Interviewer: The target is a PAS domain S-box protein from Xanthomonas: MRLSHLLGRVFSFWGRGLQHKVAAVDRVMAVIEFDLDGRILDANSNFLALMGYRLDEVVGQHHRMFVTAADRDSESYRHFWEGLRRGDFNAGRFCRLDRRGHEVWINASY

The starting design is an 81-residue minibinder: LLKPEGFVPIDFEDDDDDDEILEAKVKKNDPNTLYFKERDKDGDIYYVLVSRDDGGNVTISYQREKNGKPSLIAVAQADPQ

Structure prediction before any mutation:
């Protein structure tokens, strides 16, 4: 993943003293990859540690495995995935469930 | 795939990187939101949205197209507050 190179150039373009925050985003950020149906294709060690899973427990499963019972069957959650399939992005603070069912609050961009 | 609706082209320098920037745009009336379309050295296409909020927090959304198959890459960190 070459995210740090792009961010370095973006921060330089913005010119606001953010250049030191570029380093090693991939090393400190939880990263997970999905197909457009919401099936999990891959996850890095930071994501797995954050959520308490092994990779083989999540690959092939659906993103809904991390979503609270109140949200996973909601119209809002269906619209979340419909938007992502259309090419809309979604970023914000989300409540998710770890492997033990405990709430984990994350700041994420999809 | 990410759609750059409401974005206008910008002149963004693409020097000596292994990746080729195919498109660079900024959201109309929002200089804190940038869109890029890139091709890596393996020929895979990346669609990247980078934005900065009022607090200086940066978010990144990106999708990859490999052999015509799109995927979504989500980036997260713990935010217990």
């Amino acid at each position: 993943m070459r995210l740090s190179h792009l961010l370095g150039r973006v921060f330089s373009f913005w010119g606001r003293g953010l250049q030191h925050k570029v380093a090693a985003v991939d090393r400190v950020m939880a990263v997970i990859e999905f197909d457009l149906d919401g099936r999990i294709l891959d996850a890095n060690s930071n994501f797995l540690a954050l959520m308490g899973y092994r990779l083989d427990e999540v690959v092939g499963q659906h993103h809904r495995m991390f979503v609270t019972a109140a949200d996973r069957d909601s119209e809002s959650y269906r619209h979340f995935w419909e938007g992502l399939r259309r090419g809309d992005f979604n970023a914000g603070r989300f409540c998710r469930l770890d492997r033990r069912g405990h709430e984990v609050w994350i700041n994420a961009s999809y | 795939l990410l759609k750059p609706e409401g974005f206008v082209p910008i002149d963004f320098e693409d020097d000596d990187d292994d990746d080729e920037i195919l498109e660079a745009k900024v959201k109309k009336n929002d200089p804190n939101t940038l869109y890029f379309k890139e091709r890596d050295k393996d020929g895979d296409i990346y669609y990247v949205l980078v934005s900065r909020d009022d607090g200086g927090n940066v978010t990144i959304s990106y999708q990859r197209e490999k052999n015509g198959k799109p995927s979504l890459i989500a980036v997260a960190q713990a935010d217990p507050q």

Where do they meet?

Designer: Every structure and binding outcome here is a computer prediction, not a measurement. I'll give binder residues by position and reserve names like F89 for the target. The binder strand around positions 72 to 77 pairs with the target's backbone at A30, I32, F34, N107 and S109. Other binder strands and loops meet F89 and a helix bearing L6, R9, V10, F13 and W14.

Interviewer: Would F to Y at position 12, with R to K at position 52, tighten or loosen the grip?

Designer: Neither, the predictions suggest. Position 12 lets go of R9, V10 and F13, while lysine 52 keeps W14 and adds L18. The changes may offset each other. The starting design remains the template, meaning the best so far.

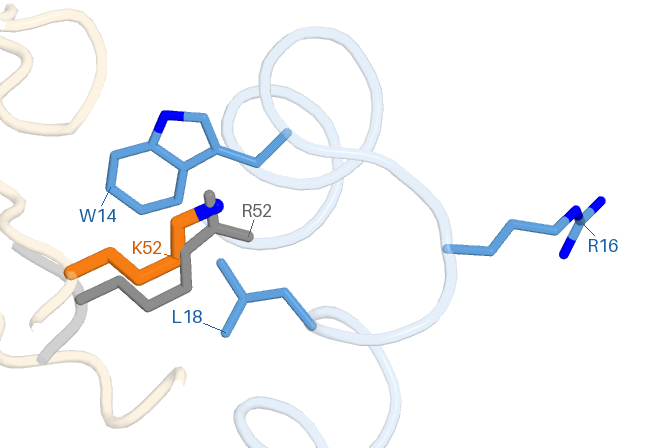
R to K at position 52 near W14, R16 and L18, with the old side chain gray, the new orange and target residues blue. These views use one predicted model apiece and draw its polar contacts as dashes; a bond that most other predictions lack is treated as absent in the text.

Interviewer: Is L to A at position 34, with R to G at position 64, neutral for binding?

Designer: Yes, predicted neutral, so the template stays. Alanine keeps F13 but no longer reaches V10 or W14, and glycine gives up the salt bridge to E33. New helix contacts elsewhere may compensate.

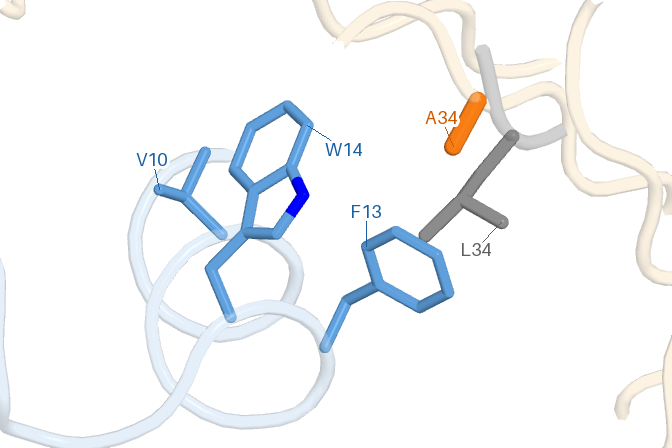
L to A at position 34, beside V10, F13 and W14.

Interviewer: Should Q to R at position 63, with L to I at position 72, count as a gain of binding?

Designer: Yes, a predicted gain, and both mutations enter the template. Glutamine 63 only grazed L84, whereas arginine hydrogen-bonds to the backbone of D88. Isoleucine 72 keeps the backbone bond to F34 and the contacts with W81, L84 and Y110, adding L36. Either mutation could be responsible.

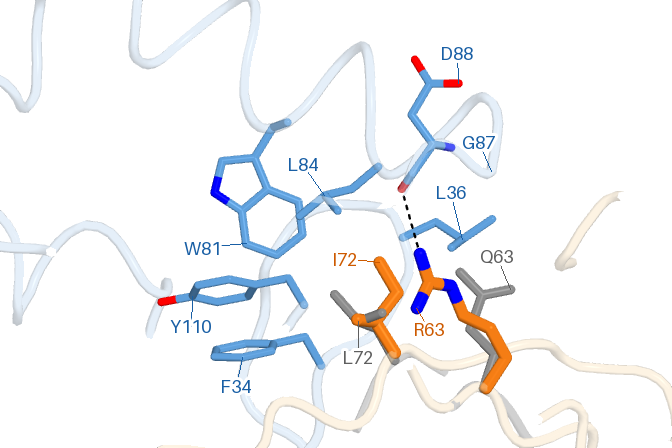
Q to R at position 63 and L to I at position 72, among L36, W81, L84, D88 and Y110.

Interviewer: I need a binder at least as good as the template. Does L to I at position 49, with S to R at position 71, clear that bar?

Designer: No, it is predicted to fall short. Position 49 touches F89 either way. Arginine 71 trades serine's hydrogen bond to E33 for a salt bridge and reaches L41. That looks favorable, so the contacts don't explain the loss.

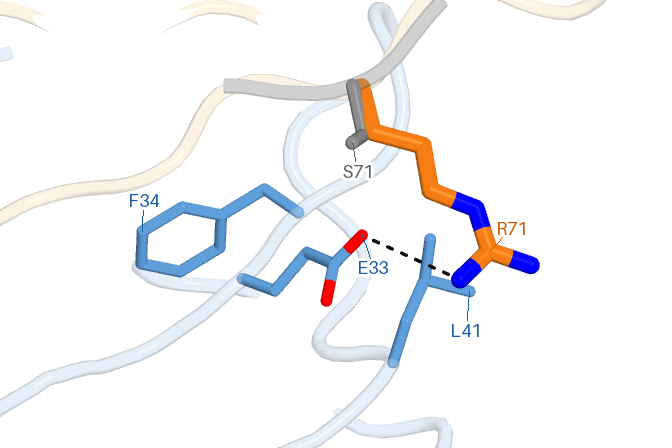
S to R at position 71, near E33, F34 and L41.

Interviewer: Would D to E at position 40, with R to F at position 63, tighten or loosen the grip?

Designer: Loosen it, in the model. Glutamate 40 only brushes M1 and R2, where aspartate had no lasting contact. Phenylalanine 63 lies against G87 and F89 but cannot donate arginine's hydrogen bond to D88, which may be the cost.

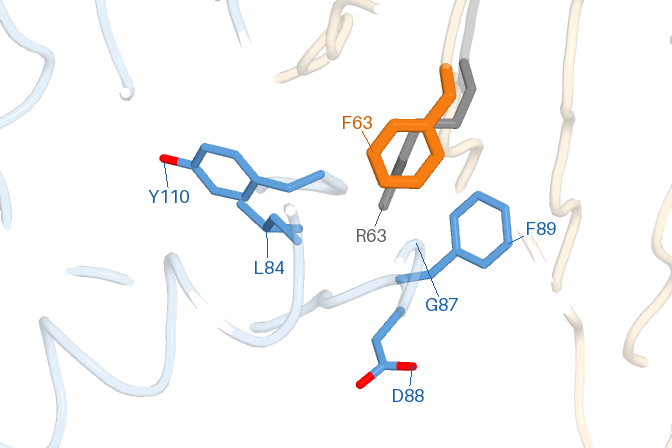
R to F at position 63, near G87, D88 and F89.

Interviewer: Is Y to Q at position 62, with A to P at position 78, a neutral change?

Designer: No, it's predicted to be beneficial, and both carry forward. Position 62 eases away from L3, while proline 78 settles against L50, which alanine only skimmed. Proline may also stiffen the strand's end, though this trial doesn't separate the mutations.

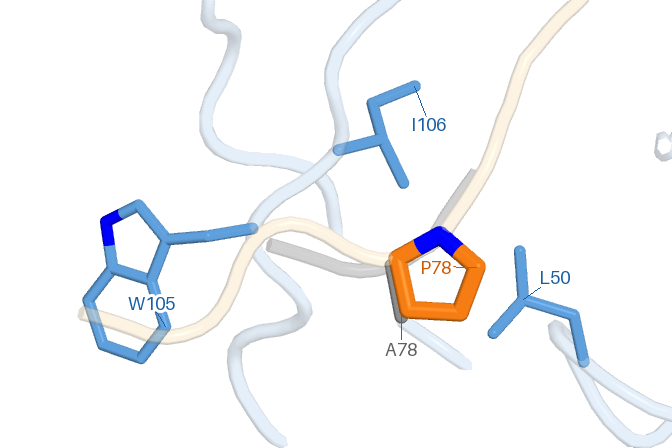
A to P at position 78, beside L50, W105 and I106.

Interviewer: Is S to Y at position 61, with D to S at position 79, a gain-of-binding variant?

Designer: Yes, it gains modelled binding and becomes the template. Tyrosine 61 gives up serine's hydrogen bond to the Y110 backbone but spreads from F89 across A91 and S109. Serine 79 replaces a salt bridge to R93 with hydrogen bonds to R93 and N107. Broader packing and a better polar fit may both contribute.

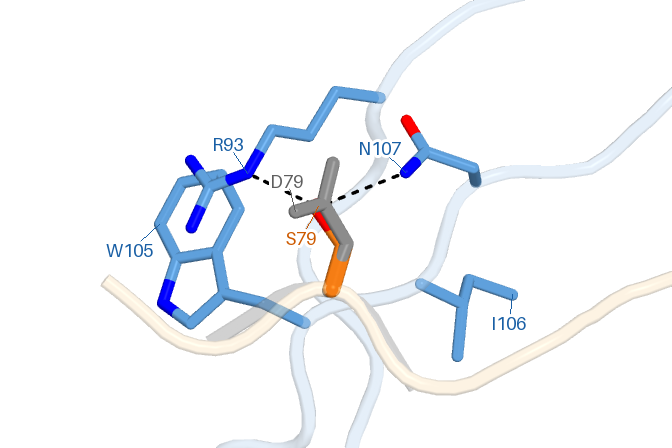
D to S at position 79, among R93, W105, I106 and N107.

Interviewer: Does S to K at position 71, with A to P at position 76, at least match the template?

Designer: No, it falls far short in the predictions. Lysine 71 reaches D35 and L41 but loses the hydrogen bond to E33. Proline 76 has no amide hydrogen, and the backbone pairing with A30 disappears. Unlike position 78, it sits within the paired stretch, where proline is probably disruptive.

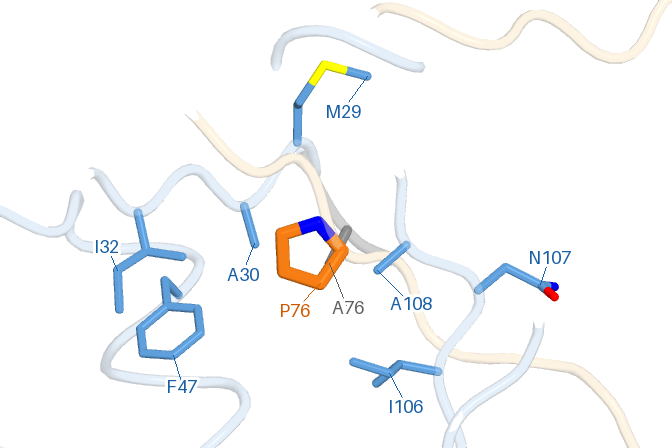
A to P at position 76, near A30, F47, I106 and A108.

Interviewer: Would L to W at position 34, with Y to F at position 61, strengthen or weaken the hold?

Designer: Neither is expected, so the template stands. Tryptophan meets V10, F13 and W14, as leucine does. Phenylalanine keeps F89, A91 and S109 and adds Y110, suggesting that the ring at position 61 matters more than its hydroxyl.

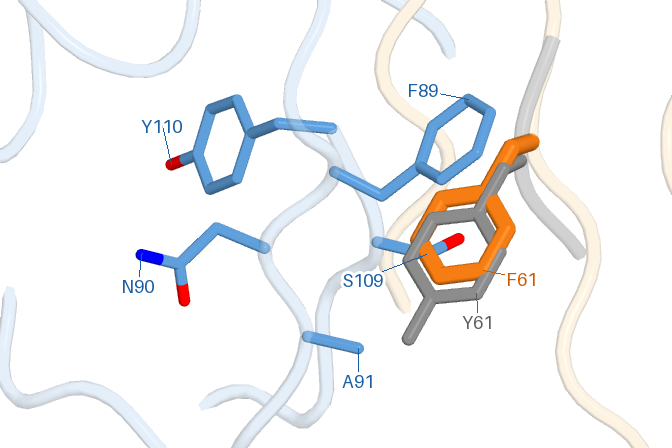
Y to F at position 61, beside F89, A91, S109 and Y110.

Interviewer: Is E to Q at position 38, with I to L at position 73, neutral?

Designer: Yes, computed binding is about the same, and neither is kept. Glutamine 38 loses the salt bridge to R9 and moves from M1 to L6. Leucine 73 stays against E33 and adds V31. The new packing may balance the lost charge pair.

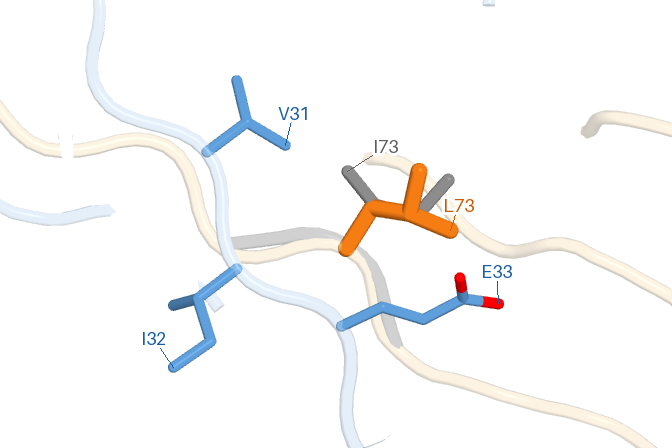
I to L at position 73, alongside V31, I32 and E33.

Interviewer: Should F to E at position 12, with I to H at position 60, be considered a gain?

Designer: No, predicted binding drops sharply, and the binder shifts on the target. Glutamate 12 loses R9 and F13. Histidine 60 leaves L7 for Y110 and loses its backbone hydrogen bond to S109. Polar replacements probably suit this oily helix face poorly.

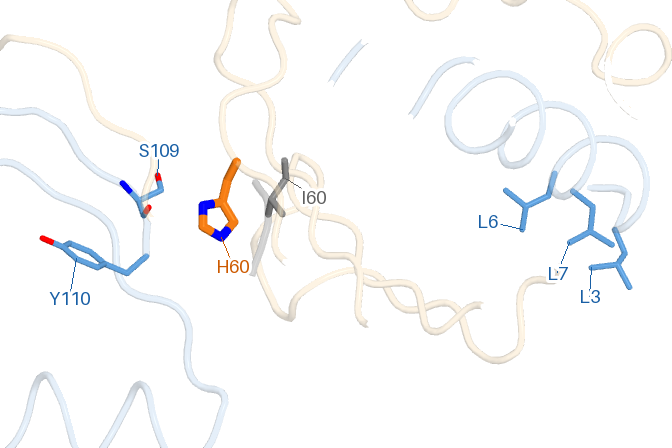
I to H at position 60, near L7, S109 and Y110.

Interviewer: Is N to S at position 32, with Q to L at position 77, at least as good as the template?

Designer: Yes, a predicted match, though it doesn't replace it. Position 32 only grazes W14 either way. Leucine 77 adds V28 while keeping M29 and the backbone pairing with N107, which may matter more than the side chain.

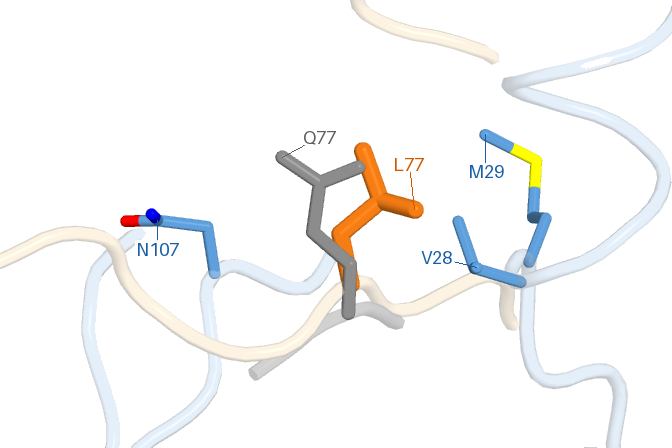
Q to L at position 77, beside V28, M29 and N107.

Interviewer: Would I to F at position 60, with R to T at position 64, tighten or loosen the grip?

Designer: Loosen it, by prediction. Phenylalanine keeps L7 and adds L3, L6 and V10, but position 34 loses V10 and position 36 loses L6, so the ring may crowd its neighbors. Threonine 64 swaps the E33 salt bridge for a hydrogen bond. Since glycine there was tolerated in an earlier pair, position 60 is the likelier cause.

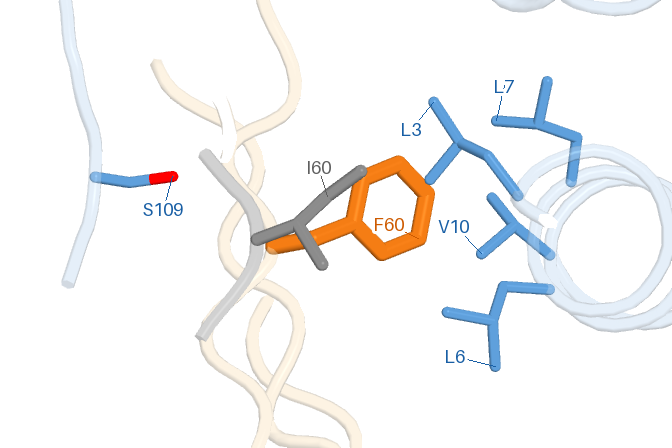
I to F at position 60, among L3, L6, L7 and V10.

Interviewer: Is L to K at position 34, with Y to R at position 61, neutral for binding?

Designer: No, it's predicted to be highly detrimental, and the binder changes its seating. Lysine 34 keeps only W14, losing V10 and F13. Arginine 61 keeps only F89, losing A91 and S109. Both put charge where hydrophobic packing was, which is probably costly.

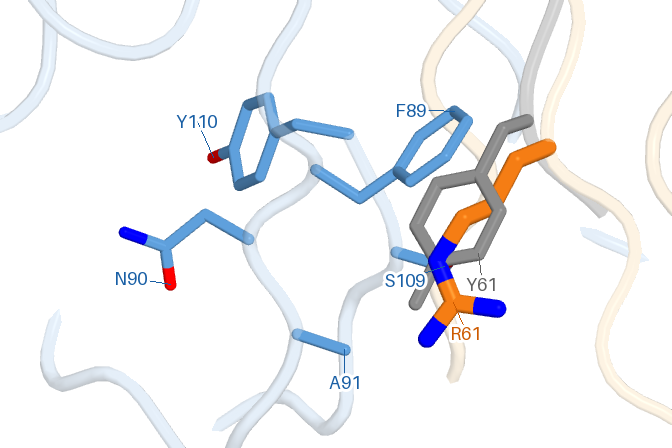
Y to R at position 61, near F89, A91 and S109.

Interviewer: Does T to E at position 59, with Y to K at position 61, gain binding?

Designer: No, the computed loss is large. Position 59 remains at the fringe of A91 and S109, while lysine 61 loses both and retains F89, just as arginine did. That again points to the missing ring, although the glutamate could contribute.

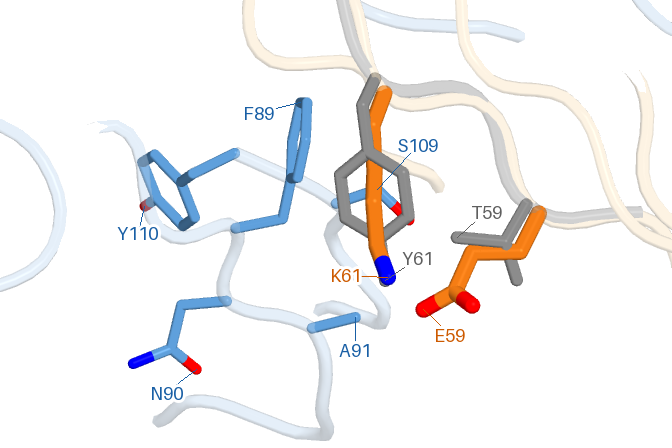
T to E at position 59 and Y to K at position 61, near F89, A91 and S109.

Interviewer: With the template as the bar, does V to T at position 48, with V to I at position 50, clear it?

Designer: Yes, it is predicted to surpass it, and becomes the template. Threonine 48 keeps valine's contact with L6. The larger isoleucine 50 holds V10 and reaches L6 too, perhaps filling space against the helix. Contacts also change elsewhere, so neither mutation gets sole credit.

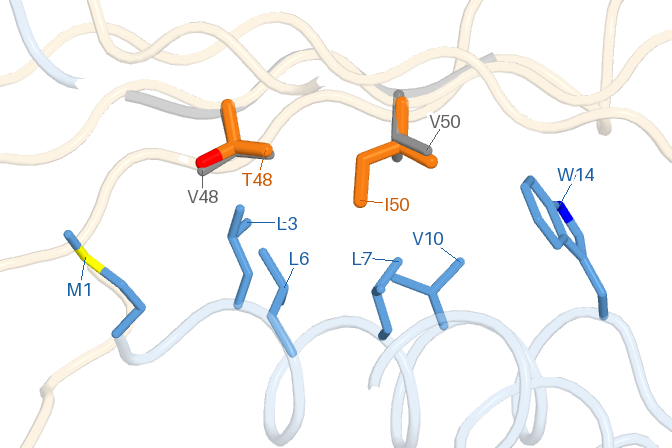
V to T at position 48 and V to I at position 50, beside L6, L7 and V10.

Interviewer: Would I to R at position 60, with R to M at position 63, tighten or loosen the hold?

Designer: It is expected to loosen. Arginine 60 gains a salt bridge to D26 but leaves L7. Methionine 63 loses the D88 hydrogen bond and the F89 contact, merely brushing L36. The new charge pair apparently cannot repay those losses.

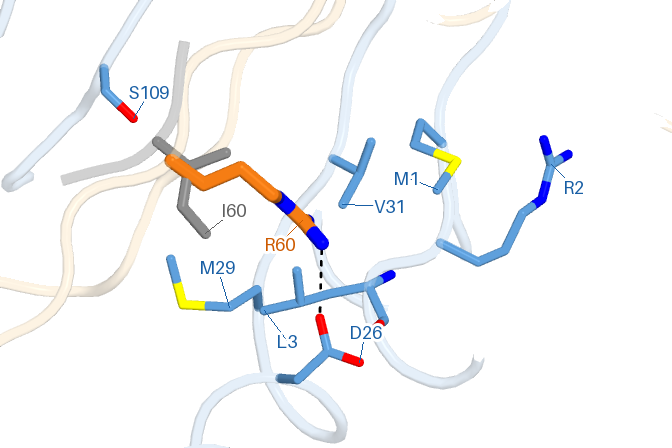
I to R at position 60, near L3, D26 and S109.

Interviewer: Is A to P at position 74, with A to V at position 76, a neutral change?

Designer: No, it's detrimental in the model. Valine 76 preserves the backbone pairing with A30, but proline 74 loses the pairing with I32, and position 75 loses a hydrogen bond to S109. Proline within this stretch again looks the likelier problem.

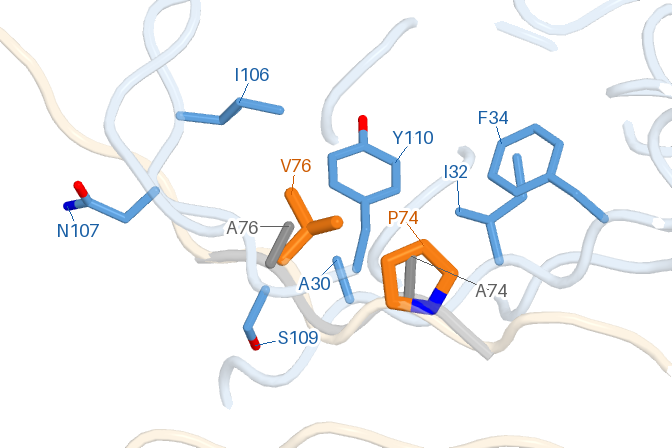
A to P at position 74 and A to V at position 76, near A30, I32 and S109.

Interviewer: Which design comes out best overall?

Designer: The template that took threonine 48 and isoleucine 50. It also carries tyrosine 61, glutamine 62, arginine 63, isoleucine 72, proline 78 and serine 79, and its predicted binding is far better than the start's, with a confidently modelled interface.

Its sequence is: LLKPEGFVPIDFEDDDDDDEILEAKVKKNDPNTLYFKERDKDGDIYYTLISRDDGGNVTIYQRREKNGKPSIIAVAQPSPQ

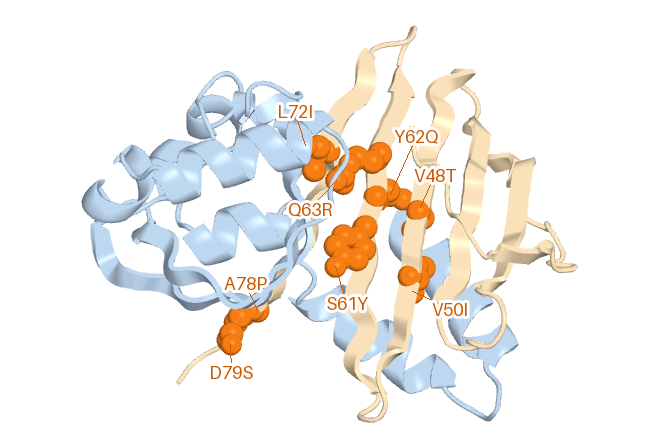
The whole final complex, target pale blue and binder pale orange, with side chains that differ from the start as orange spheres.

Interviewer: What does this target want from a binder?

Designer: Mutations came in pairs, so single-position preferences are inferences. The predictions favor unbroken backbone pairing along positions 72 to 77, with a branched hydrophobic residue at 72. Proline fits at 78, and a small polar residue at 79 suits R93 and N107. They favor an aromatic ring at 61 across F89 and A91, and arginine at 63 to reach the D88 backbone. Against the helix, they favor mostly hydrophobic side chains at 12, 34, 36, 50 and 60, with isoleucine at the last two and latitude in size at 34.

They argue against proline at 74 or 76, positive charge at 61, long basic replacements for serine 71, and aromatic or charged residues at 60.